# Mutating a minibinder against a FeoA domain

The binder covered an exposed β-strand of a FeoA domain protein from Eubacteriales, together with the surface on either side of it. On one flank the target's helices presented a hydrophobic patch, and on the other its sheet offered a mixture of aliphatic and polar side chains.

Target sequence: MTSEQAVSSKFQRERNPMVSAPQIPLAMVSGGETVKVLSIRGKDEVQRFLRNLGFIEGAEVTVISELGGNVIVSVKGTRVAVSKSMAARVVTG

Starting binder, 78 residues: SLADLVFALTARREGGRDVVRPHVPSPAFARRLENGEATPEELAYYHREMLSVLRAFRERDVISEATYQEAKAEILRQ

Here is the predicted structure of the unmutated complex.
Amino acid sequence: MTSEQAVSSKFQRERNPMVSAPQIPLAMVSGGETVKVLSIRGKDEVQRFLRNLGFIEGAEVTVISELGGNVIVSVKGTRVAVSKSMAARVVTG
Amino acid sequence: SLADLVFALTARREGGRDVVRPHVPSPAFARRLENGEATPEELAYYHREMLSVLRAFRERDVISEATYQEAKAEILRQ
Repeated sequence: MTSEQAVSSKFQRERNPMVSAPQIPLAMVSGGETVKVLSIRGKDEVQRFLRNLGFIEGAEVTVISELGGNVIVSVKGTRVAVSKSMAARVVTG
Repeated sequence: SLADLVFALTARREGGRDVVRPHVPSPAFARRLENGEATPEELAYYHREMLSVLRAFRERDVISEATYQEAKAEILRQ
């Protein structure tokens, strides 16, 4: 009851439509956020490498911090530090 | 190119201490490092990038100073 509040709530309650579909590289994820791996870019050997570290489709990855051109994450109970170049190959949603 | 020489460090608690492991995705580069066949430029790049990542682990208290020094020595042995 509350057309004024409904407009504000609609804007606030609707998740950004792009959040349900947006694909961003792990390198752009803010510290403290948890995301899911959607895919991995790169040659087959890079994809295999990242998969072996735990970056498989559907895996949850929590960004612990970003420091000095590197990203520290937690995935499958392991702390992993990768360069931003490598993190950019991990597509998240 | 050198931009294709990427890597990661993992830290996993094993037996009450953190174990740091470097990972090099290119098997060809890994073999050159092991065999002493990396070019001076490749080796300098590897040392710089790997130590940068290791320092990040230390600065965020992911690993102890003792673990950091051990891993640093291992990286530099390549």

The binder's first strand paired with the target's at Arg79 and Ala81. The target's helical patch included Phe49, Leu53 and Met86, while its Ser65, Leu67, Asn70 and Ile72 lay under the binder's second helix. All structures and outcomes here were computed, and none was tested experimentally. Each candidate carried one binder mutation and was compared with the running best, initially the starting design.

## Ala11Gly

This candidate ranked lower. Glycine kept alanine's backbone hydrogen bond to target Arg79, and binder Arg12 even gained contact with target Thr78. The cost probably lay in glycine's flexibility, which suits a paired strand poorly.

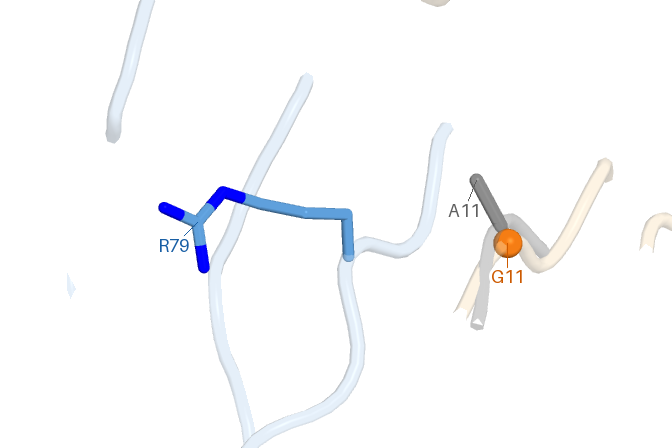
Ala11Gly beside target Arg79, with the old side chain in gray, the new in orange and target residues in blue. The close-ups each come from a single predicted structure, whose polar contacts are dashed; the discussion ignores those that don't recur across predictions.

## Phe57Asp

The modelled interface deteriorated sharply. From the second helix, phenylalanine had covered target Ile72, Arg79, Val80 and Ala81; with aspartate, the binder could not be placed reliably. A short, charged side chain presumably could not replace the ring on this largely nonpolar surface, even with an arginine nearby.

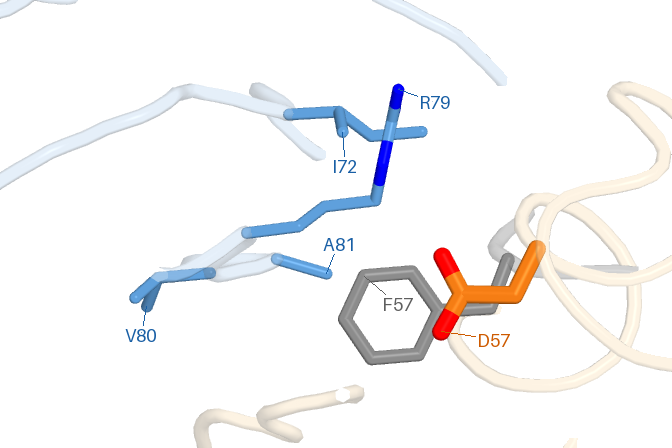
Phe57Asp with target Ile72, Arg79, Val80 and Ala81.

## Phe7Tyr

The ranking stayed about the same, and phenylalanine was retained. This loop residue had only grazed target Phe49, Val82, Ser83 and Met86. Tyrosine exchanged Phe49 for Ala81 in an equally loose set of contacts.

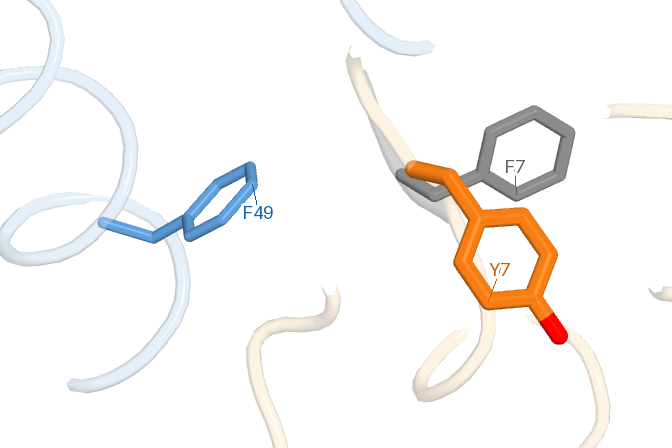
Phe7Tyr with target Phe49.

## Leu9Pro

Proline was computed to be roughly neutral and was not carried forward. The backbone hydrogen bond from this first-strand position to target Ala81 survived. Proline has no amide hydrogen to donate, so the bond presumably used its carbonyl.

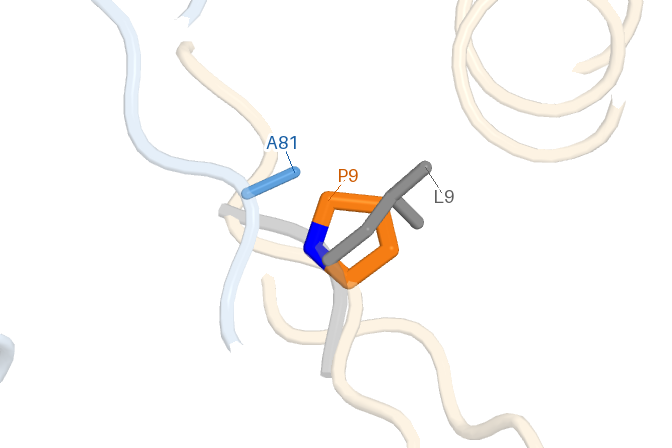
Leu9Pro with target Ala81.

## Arg60Glu

The modelled interaction became much stronger, making this the running best. Like arginine, glutamate reached from the second helix to hydrogen-bond with target Ser65 and lie against Ile72, although it lost Leu67. Across the interface, binder Val6 gained target Phe49 and binder Ala8 gained target Leu53, while binder Pro25 came off Phe49.

The local contacts hardly explained so large a gain. A negative charge may have suited the neighborhood of target Arg79 better, though no salt bridge appeared.

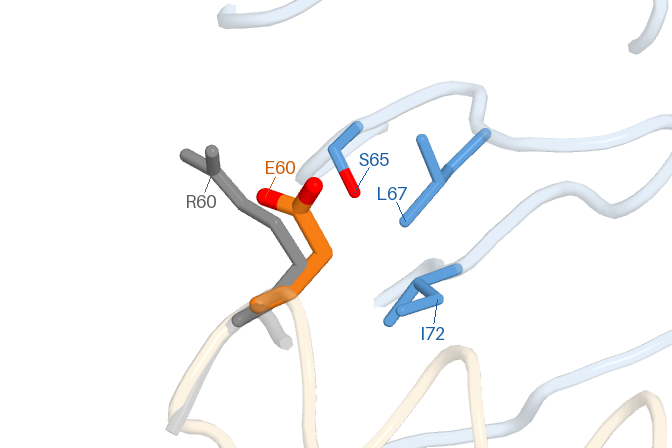
Arg60Glu with target Ser65, Leu67 and Ile72.

## Arg12Leu

The calculation strongly disfavored leucine. Arginine, in the first strand, had hydrogen-bonded to target Thr78, and the mutant had no dependable binding geometry. Leucine removed that bonding ability along with a charge, and which loss mattered was unclear.

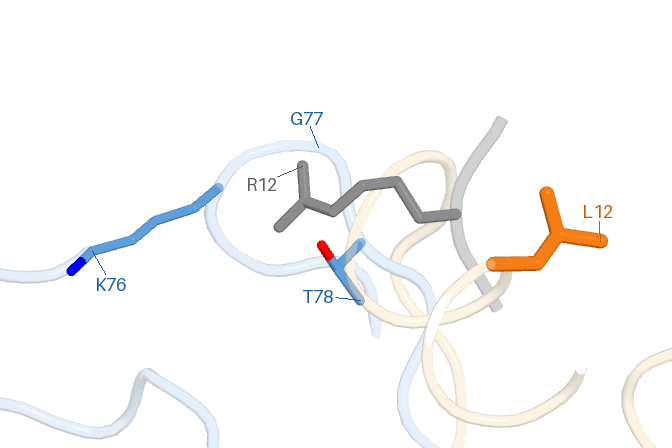
Arg12Leu laid onto the earlier design's pose, with target Lys76, Gly77 and Thr78.

## Val24His

Histidine ranked far lower. Both side chains merely brushed target Phe49, so direct contacts offered little explanation. Binder Pro25 returned to Phe49, suggesting that the loop holding positions 24 and 25 had shifted.

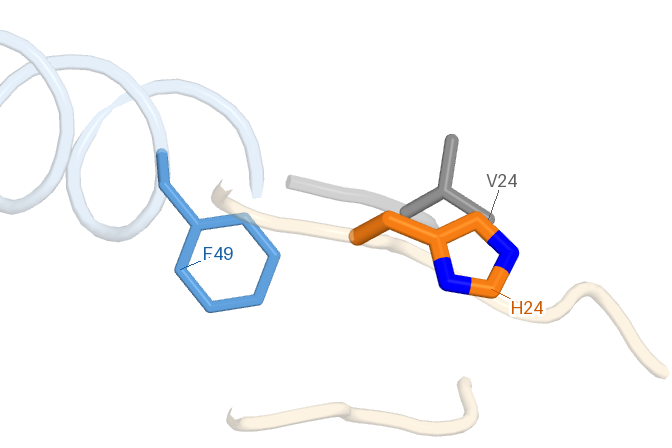
Val24His with target Phe49.

## Ala8Val

This first-strand mutation was computed to be highly unfavorable. Alanine had rested against target Phe49 and Leu53, whereas valine kept Phe49 but traded Leu53 for Val82. Binder Pro25 also replaced binder Val6 on Phe49. Branching so close to the backbone may have disturbed the strand's seating on the helical patch.

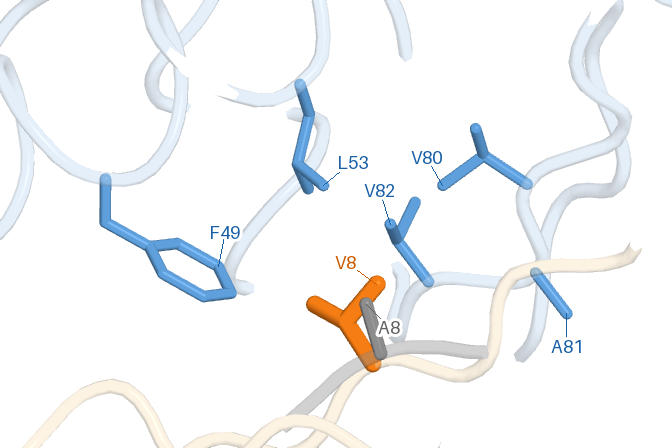
Ala8Val with target Phe49, Leu53, Val80, Ala81 and Val82.

## Ala56Ser

The modelled interaction weakened. Alanine in the second helix had contacted target Ile72; serine added Leu67 and a hydrogen bond to target Asn70, and binder Pro25 again met target Phe49. The new bond perhaps failed to repay the cost of removing water from a hydroxyl beside aliphatic side chains.

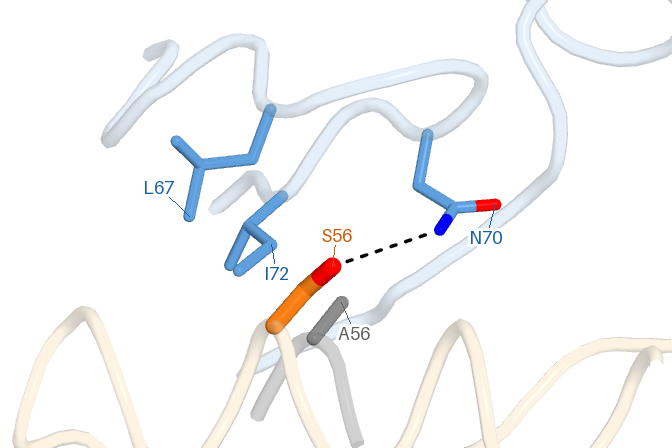
Ala56Ser with target Leu67, Asn70 and Ile72.

## Phe7Tyr in the Glu60 background

This time tyrosine ranked far lower. Phenylalanine's glancing contacts with target Phe49, Ala81 and Val82 became equally faint ones with Phe49, Asn70, Val82 and Ser83, and binder Pro25 regained Phe49. These changes did not account for the drop, but a mutation that was neutral in one background had clearly become costly in another.

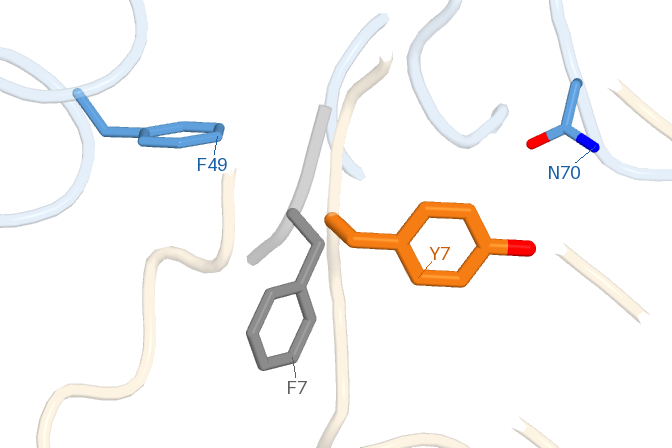
Phe7Tyr with target Phe49 and Asn70.

## Phe7Trp

Tryptophan was also heavily disfavored. It settled against target Val82 and Ser83, where phenylalanine had made at most light contact, but binder Ala8 lost target Leu53 and binder Pro25 returned to target Phe49. The larger ring may have made room for itself at the strand's expense.

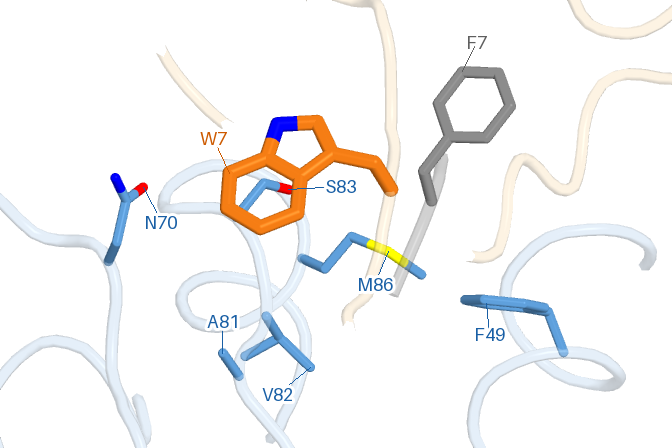
Phe7Trp with target Phe49, Asn70, Ala81, Val82, Ser83 and Met86.

## Val24Met

With methionine, the modelled interface deteriorated greatly. Like valine it only skimmed target Phe49, against which binder Pro25 came to rest once more. Since polar and nonpolar replacements both fared badly, valine's compact shape may have supported the loop.

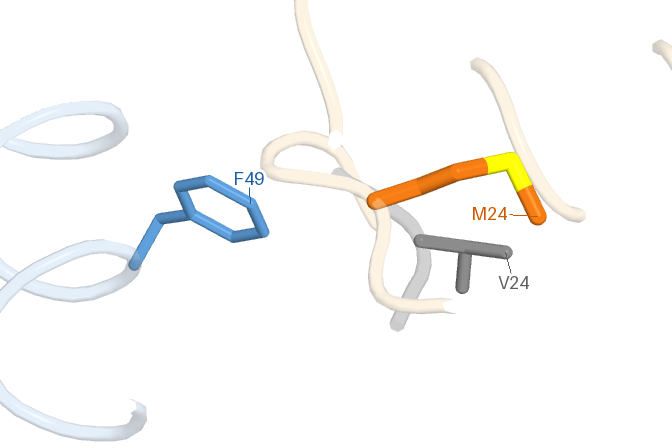
Val24Met with target Phe49.

## Ser26Tyr

The candidate ranked lower. Tyrosine lay against target Glu45, which the loop serine had scarcely reached, and target Arg79 gained a salt bridge with binder Asp18 and a hydrogen bond from binder Ala11's backbone. However, binder Val6 and Ala8 lost target Phe49 and Leu53, respectively, which may have outweighed those additions.

Binder Pro25 was back on Phe49 too. Its repeated return in disfavored candidates suggested a poorer seating, without establishing a cause.

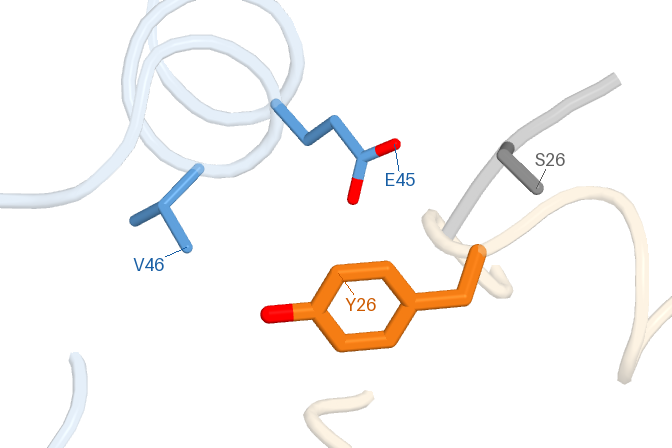
Ser26Tyr with target Glu45 and Val46.

## Val53Leu

Leucine ranked far higher and joined Glu60 in the running best. At this position in the binder's second helix, it kept valine's contacts with target Ala81 and Val82 and extended to Asn70. It probably filled the space better, and leucine generally suits helices better than valine. Binder Arg12 lost its hydrogen bond to target Thr78, so that bond was dispensable here.

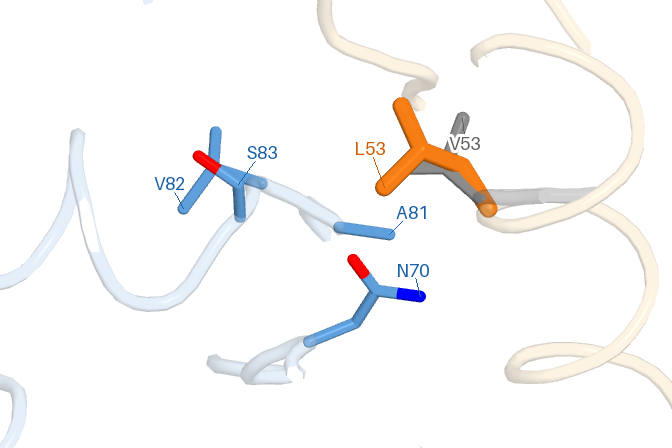
Val53Leu with target Asn70, Ala81, Val82 and Ser83.

## Glu59Ile

The modelled interaction was essentially unchanged, so glutamate stayed. Both side chains leaned from the second helix onto target Leu67, suggesting that glutamate's methylene groups already supplied enough nonpolar contact.

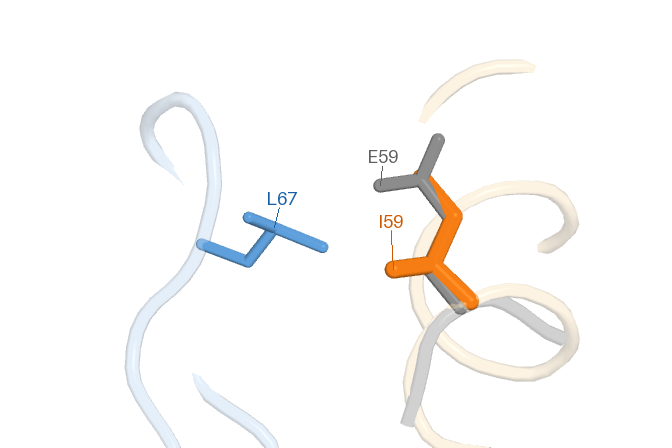
Glu59Ile with target Leu67.

## Ala8Leu

This candidate ranked about level with the running best and was not adopted. Leucine retained target Phe49 and Leu53 and added Val82 and Met86. Binder Val6 moved from target Phe49 to Val46, binder Thr10 replaced binder His23 on target Leu53, and binder Arg12 recovered its bond to target Thr78. Gains and losses apparently cancelled. Size alone therefore seemed an unlikely explanation for valine's result here, although the backgrounds differed.

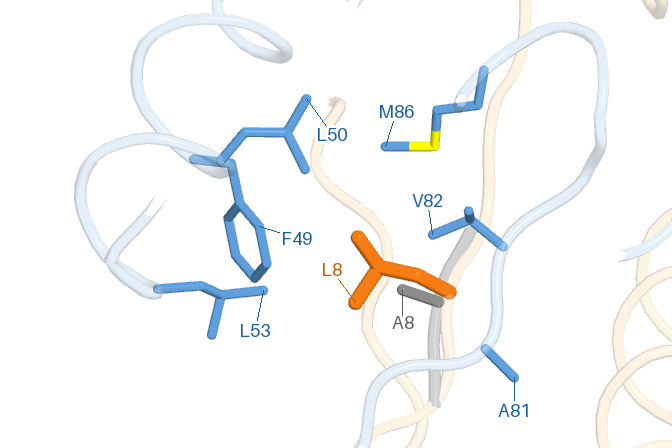
Ala8Leu with target Phe49, Leu50, Leu53, Ala81, Val82 and Met86.

## Ala11Thr

The calculation was indifferent to threonine, and alanine remained. The backbone hydrogen bond to target Arg79 persisted, now with some packing against that residue. Taken with glycine's result, this suggested that a β-carbon helped the strand while further bulk added little.

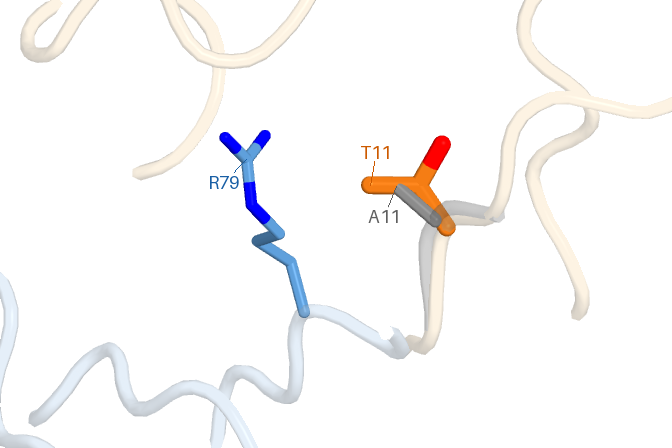
Ala11Thr with target Arg79.

## The final design and what this target wants

The overall best was Arg60Glu + Val53Leu, which ranked far higher than the start and had a confidently predicted interface.

Final sequence: SLADLVFALTARREGGRDVVRPHVPSPAFARRLENGEATPEELAYYHREMLSLLRAFREEDVISEATYQEAKAEILRQ

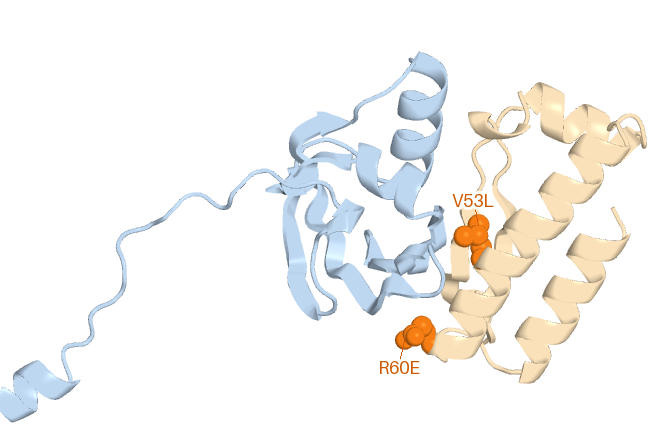
The final complex, with the target in pale blue, the binder in pale orange and the side chains from Arg60Glu + Val53Leu as orange spheres.

The predictions favored a binder strand paired through positions 9 and 11 with target Ala81 and Arg79, flanked by nonpolar packing. On one side, binder Val6, Ala8 and His23 covered the target's Phe49, Leu53 and Met86. On the other, the binder's helix did best with an aromatic ring at 57, leucine at 53, alanine at 56 and glutamate at 60, with binder Ser52 and Glu60 hydrogen-bonding to target Asn70 and Ser65, respectively.

In the binder, the calculation disfavored glycine at 11, valine at 8, leucine at 12, tyrosine at 26, serine at 56 and aspartate at 57. With Glu60 present, it also favored keeping Phe7 and Val24, despite their faint contacts. Extra contacts alone were a poor guide, particularly when they disturbed the fit around target Phe49 and Leu53.